Researcher: The target is L-aspartate dehydrogenase from Pseudomonadota: MTRQGKPLVLERRAVGMGEIRVAIAGLGAIGLQVARRIDAGDIEKMVLTAVSARDQAKAQRAIASLRKPPKLLPLEQLAEEADVVVECVPAAHFLAAAEGPIRLGRIFMPLSVGALLNHMHLVDLARETGARIVVPSGAILGLDAVRAVAEGNVHSVRLITRKPPAGLAGAPLLVEKGISVEGLKEPLKVFSGTAREAAKGFPANLNVSVALSLAGIGPDRTDVEVWADPTVTHNTHTIIVRSDSSQLTMTIENIPSAENPRTGVITPLSVIAALRRLTSPLVVGT

The starting design is an 83-residue minibinder: DELSEEDEEEMEEGMEEFLDDYGDEYKEALGDEYSEELLREFYRYQYMVFVKGIRFSPKELRKYVKKFKGFQEVEWENHPDYF

Modelled complex:
Amino acid sequence: MTRQGKPLVLERRAVGMGEIRVAIAGLGAIGLQVARRIDAGDIEKMVLTAVSARDQAKAQRAIASLRKPPKLLPLEQLAEEADVVVECVPAAHFLAAAEGPIRLGRIFMPLSVGALLNHMHLVDLARETGARIVVPSGAILGLDAVRAVAEGNVHSVRLITRKPPAGLAGAPLLVEKGISVEGLKEPLKVFSGTAREAAKGFPANLNVSVALSLAGIGPDRTDVEVWADPTVTHNTHTIIVRSDSSQLTMTIENIPSAENPRTGVITPLSVIAALRRLTSPLVVGT
Amino acid sequence: DELSEEDEEEMEEGMEEFLDDYGDEYKEALGDEYSEELLREFYRYQYMVFVKGIRFSPKELRKYVKKFKGFQEVEWENHPDYF
């Protein structure tokens, strides 16, 4: 029975029951693509309510073109206006983006998952507040299979990343170690270590290794290799798992974005897919 | 080795989006070492390497690595999906 003769469903069921408020931290290429998809109604039951960006004037112009312009808020206030906060900021700003949503028990969806490894206390906090940290697949796939085998005995997890040599030329670790990738005729392994070691050496650059480690058997037991490989044209990731339940070999070759050549086209799509999963009546994959 | 006319159009469109999305980050990080002209050249280098898979001679690669050292440091330190 409703108050004053209105049906109970009039308690704004379409608004209160059906709508999930999404905020986006950062309106670079990825954040803006996600914003546009939500604003267009592409993700059932989601509305874009707030965004944060450093360049206020640019952000205001970008959101003015949307069907329902969101509020432009400081980063630390996004979670007050949202049920889900998507993080699309540089890794240096990860903690500032993460604390609010987690303290308020929201869903926090980070792209800079590599930074999370240095802030694992946030997982404990999420447990206490009821928040959820939902990591999109980003530039890698197969995390559902990895999560499944991790419920049993896993013997080894290895990530092999291959890049064209020019894509690694001048990387800080290669310069520090004096490793040259010029004129390579054969693949050269330029890094080998655990995901924890990789995250220290490349805190903003190996999100895929951290995502894999968190889905699987942890950063101290996940092996990572990086190869300068003259035989590939695109960034290629291979996951190899040996376990009691399955032997997994999964490979992805990422098609680069013209707008952001170092990033795969799949990365913003993985965020959209992760958001859609939150409200979908049919969920496939574990 | 040469970009097609279609590739040049794609690159120019992507370049403007890249500058619009990330130009201020590079300008802030690099200070006096920044120019928009250098950022455009850096974008073209990235497009050739990552989008088209163009392979440079060792001499060319050394030249670009030296020329764009500061720009690559911004990418390596701050771009979440670089690897």

How does it sit?

Modeller: All structures and outcomes here are computed predictions, not measurements. Binder helix 1 reaches target R54, K58 and A258–N260. Helix 2 lies against the target loops carrying A166–G167 and P261–R262, while helix 3 covers target L168–P172 and E182. The binder's tail extends to target K163 and N205–N207.

Researcher: What does the first trial, Q46E+P80G+Y82D, do?

Modeller: It ranks better and becomes the parent sequence. In helix 2, E46 turns a hydrogen bond with target R262 into a salt bridge. Tail positions 80 and 82 give up their hydrogen bonds and only graze the target. Charge pairing may help, but no substitution can be credited alone.

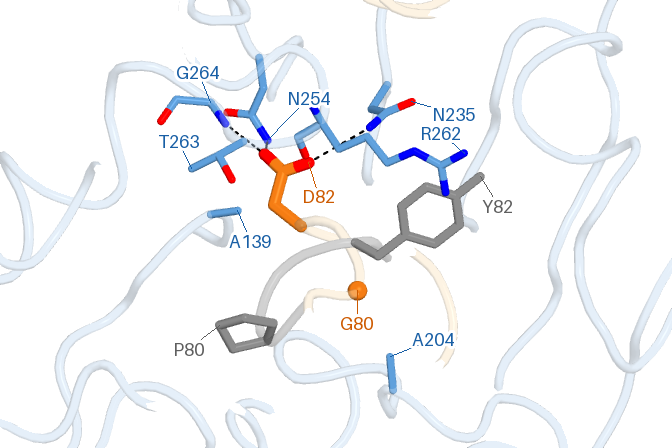
Y82D and P80G near target A139, A204 and R262, with old side chains gray, new ones orange and target residues blue. Only one of the repeated predictions is pictured each time, with dashes for its possible hydrogen bonds; the discussion ignores those that don't recur across predictions.

Researcher: And G14A, in helix 1?

Modeller: This ranks better and is kept. Glycine hardly reaches target A258 and E259, whereas alanine rests against both. Its methyl group probably fills a small gap and may steady the helix.

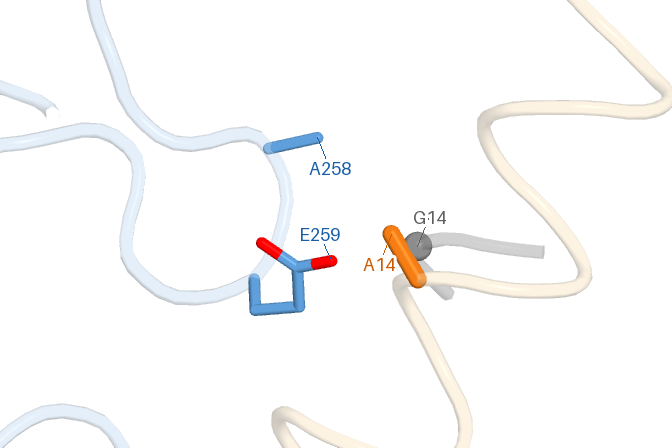
G14A beside target A258 and E259.

Researcher: What about P58A, in helix 3?

Modeller: It ranks far worse, so proline stays. P58 lies against target E182; alanine merely brushes target G183. The rigid ring may both supply contact and position the helix.

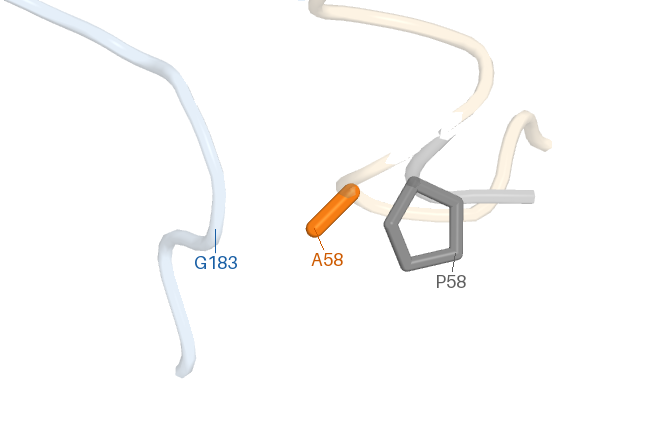
P58A near target G183.

Researcher: How does A14L+K52I fare?

Modeller: The pair ranks far worse and is dropped. Leucine meets target A258 and E259 as alanine does, but binder E17 and F18 lose their packing against E259. Position 52 has no steady contact either way. Leucine may be too bulky, though its effect is not isolated.

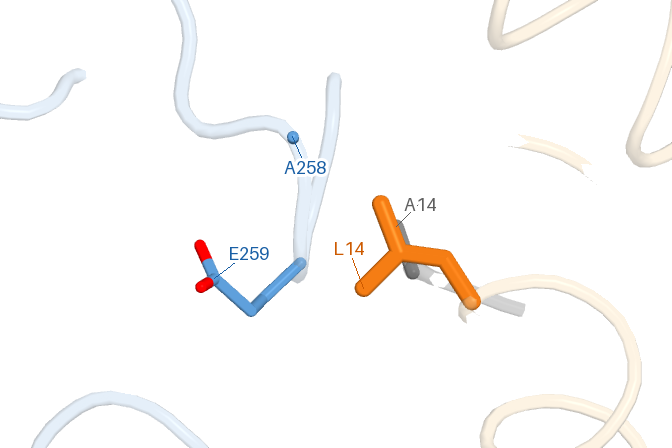
A14L beside target A258 and E259.

Researcher: What comes of R55Q+E75A?

Modeller: It ranks better, and both carry forward. Loop residue Q55 preserves arginine's hydrogen bond to the target P230 backbone. In helix 3, A75 still touches target R262 but gives up a salt bridge. These contacts don't explain the gain.

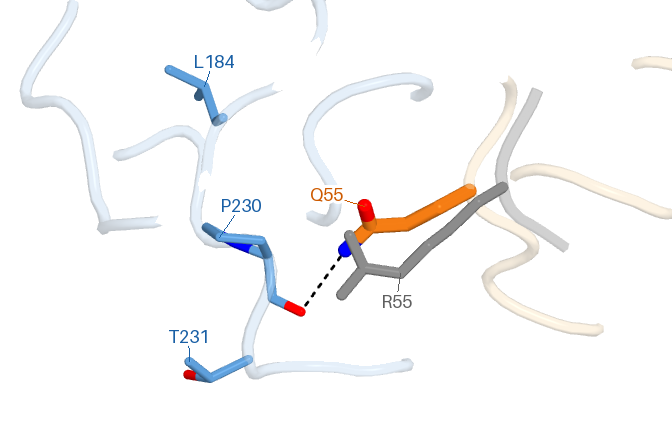
R55Q near target L184, P230 and T231.

Researcher: And V49A+F50R, in helix 2?

Modeller: This trial ranks better, giving a new parent sequence. A49 keeps valine's contact with target A166. R50 lies along target G167, P261 and R262 as phenylalanine does, and adds a hydrogen bond to the G167 backbone. That bond may outweigh having two arginines close together, although V49A could also contribute.

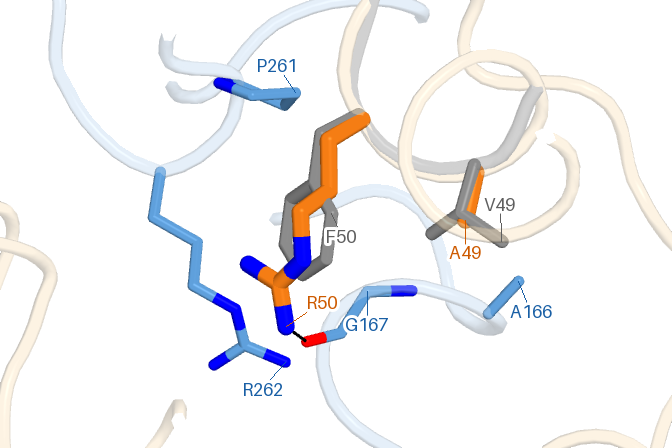
V49A and F50R with target A166, G167, P261 and R262.

Researcher: What happens with F18K+G80T?

Modeller: It ranks worse and is set aside. In helix 1, lysine loses most of phenylalanine's contact with target E259, despite its complementary charge. T80, like glycine, only skims the target. Lost packing is one plausible cause, reduced tail flexibility another.

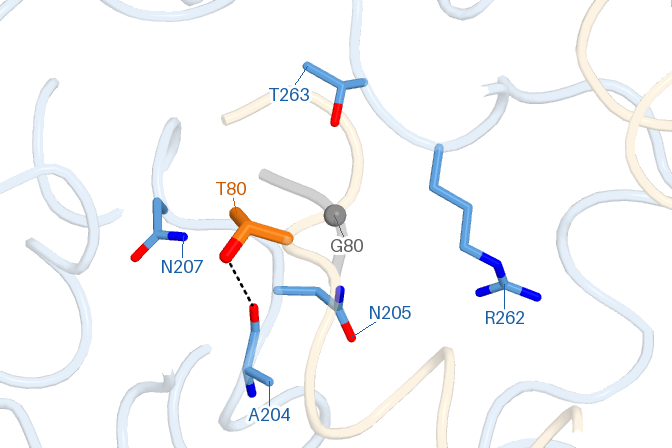
G80T near target A204, N205, N207 and R262.

Researcher: How about V65K+W76S, in helix 3?

Modeller: That ranks far worse; neither is kept. Tryptophan spreads across target L168, G170–P172, N205 and R262, while serine offers just a hydrogen bond to R262. K65 also loses valine's contact with target A169. Stripping away so much nonpolar packing probably accounts for the drop.

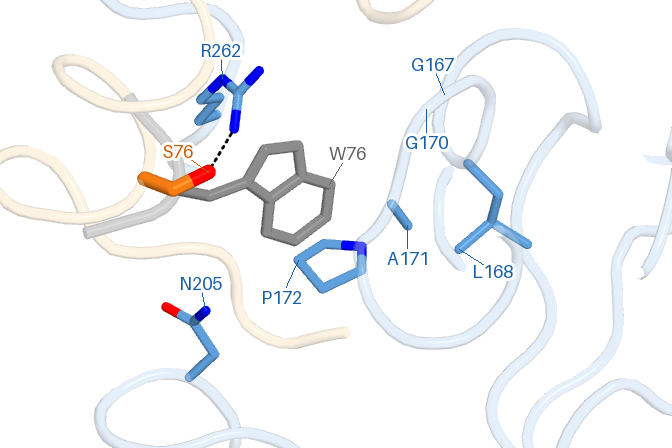
W76S with target L168, P172, N205 and R262.

Researcher: And E46Q+G80P+D82N?

Modeller: The parent sequence stays, as this ranks far worse. Q46 trades the salt bridge with target R262 for a hydrogen bond. In the parent sequence, D82 now hydrogen-bonds to target N235 and H237, and asparagine loses those bonds. P80 gains a backbone bond to target N207. The acidic groups may matter, but proline could also constrain the tail.

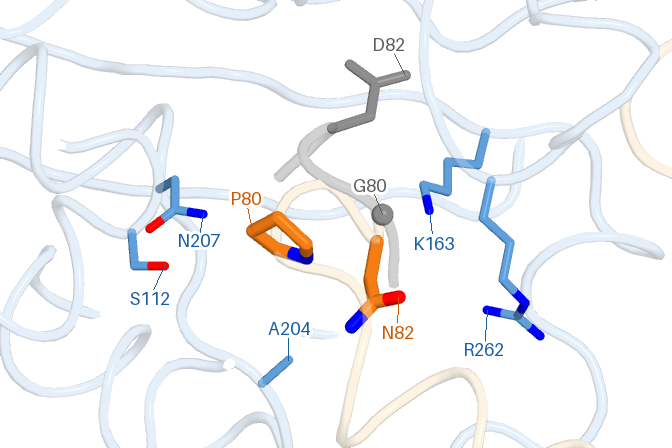
D82N and G80P near target K163, N207 and R262.

Researcher: What does F18Y+F83I do?

Modeller: It ranks about the same and is not adopted. Position 18 shifts from target E259 to P261. At the binder's end, I83 loses packing with target L168 and V226 but adds backbone hydrogen bonds to N205 and S209. Gains and losses may cancel.

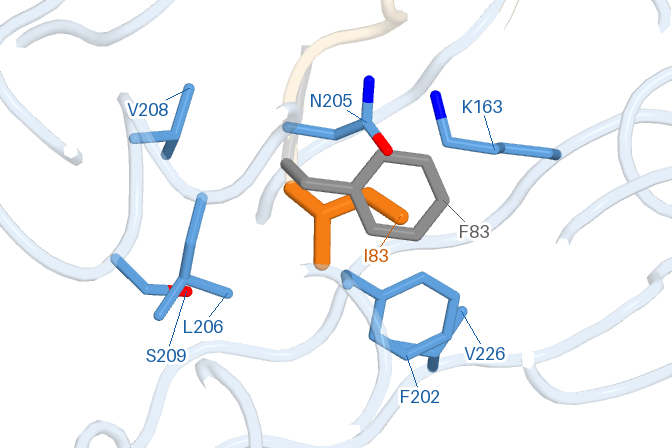
F83I among target K163, F202, L206 and V226.

Researcher: And V51R+Q55Y?

Modeller: This pair ranks far worse and is discarded. In helix 2, valine sits against target P256 and P261; arginine instead bonds to the P256 backbone and leans on target A258. Y55 loses the hydrogen bond that Q55 now makes to the target L184 backbone. Either loss could be responsible.

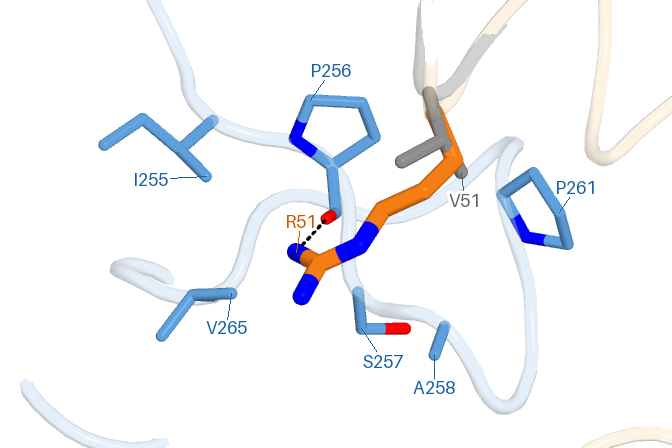
V51R near target P256, A258 and P261.

Researcher: What about K52L+Q55Y?

Modeller: It too ranks far worse, leaving the parent sequence unchanged. In helix 2, K52 only grazes target T233, and leucine makes no lasting contact. Y55 again loses the bond to target L184. Tyrosine is the shared suspect, though it never appears alone.

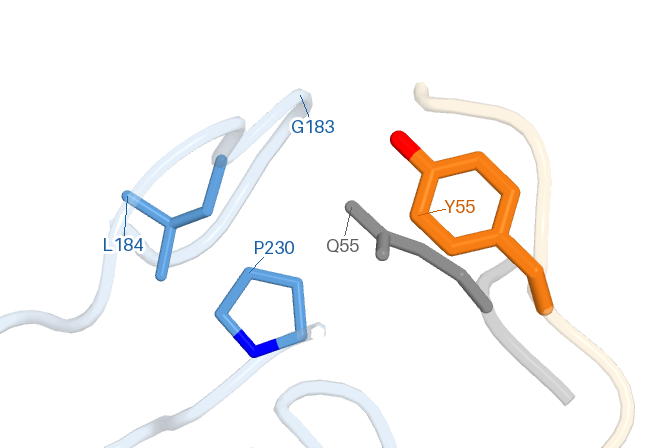
Q55Y near target G183, L184 and P230.

Researcher: How does A14G+E46R do?

Modeller: It ranks far worse and is rejected. Glycine gives up alanine's packing against target A258 and E259. R46 loses the salt bridge to target R262 and bonds to the target G167 backbone, while binder R50 loses its own bond there. Both substitutions plausibly hurt.

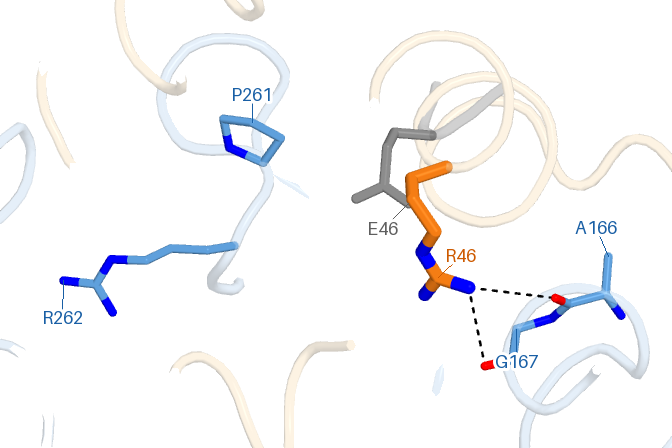
E46R with target G167, P261 and R262.

Researcher: And L61Y, in helix 3?

Modeller: The ranking is essentially unchanged, so leucine stays. Tyrosine keeps contact with target A169, V181 and E182, losing A166 but gaining a hydrogen bond to the V181 backbone. It looks like an even trade.

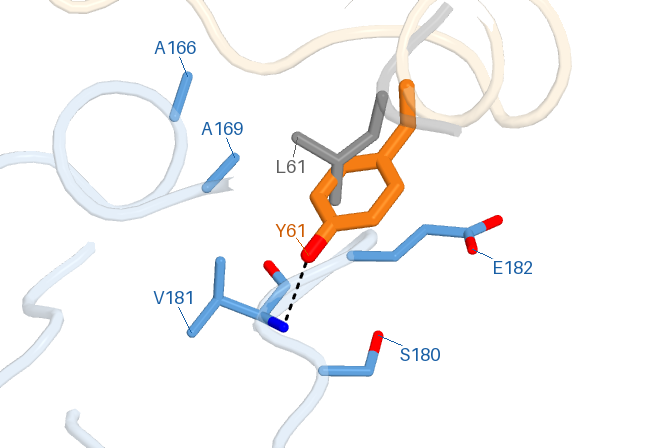
L61Y with target A166, A169, V181 and E182.

Researcher: Which design is best overall?

Modeller: The one carrying G14A+Q46E+V49A+F50R+R55Q+E75A+P80G+Y82D. It ranks far better than the start, and its predicted interface is confident. Its sequence is: DELSEEDEEEMEEAMEEFLDDYGDEYKEALGDEYSEELLREFYRYEYMARVKGIQFSPKELRKYVKKFKGFQEVAWENHGDDF

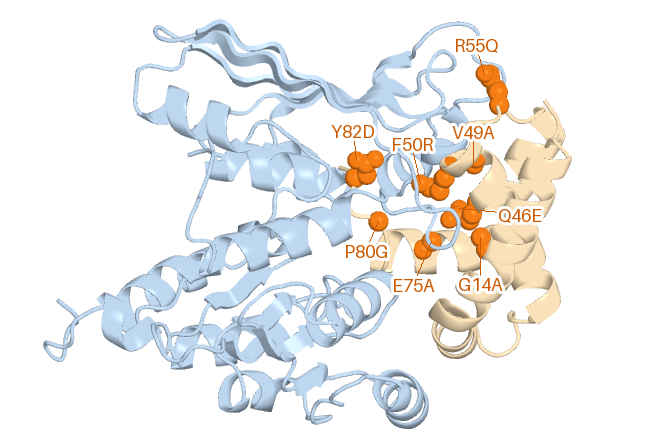
The final complex, with the target pale blue, the binder pale orange and side chains that differ from the start as orange spheres.

Researcher: What does this target want from a binder?

Modeller: The predictions favor close packing against its loops, supported by well-placed polar groups. The clearest evidence, from single substitutions, is for alanine at binder position 14, against target A258 and E259, and proline at 58, against target E182.

Combined substitutions suggest acidic side chains at binder 46, facing target R262, and at 82, facing target N235 and H237. They also favor binder R50 and Q55 bonding to the target backbone, nonpolar V51 and V65, a broad aromatic W76 and a flexible G80. Binder position 61 accepts leucine or tyrosine, and 83 appears to accept phenylalanine or isoleucine.

The predictions disfavor alanine at binder 58 and, with less certain individual blame, glycine or leucine at 14, lysine at 18 or 65, arginine at 46 or 51, tyrosine at 55 and serine at 76.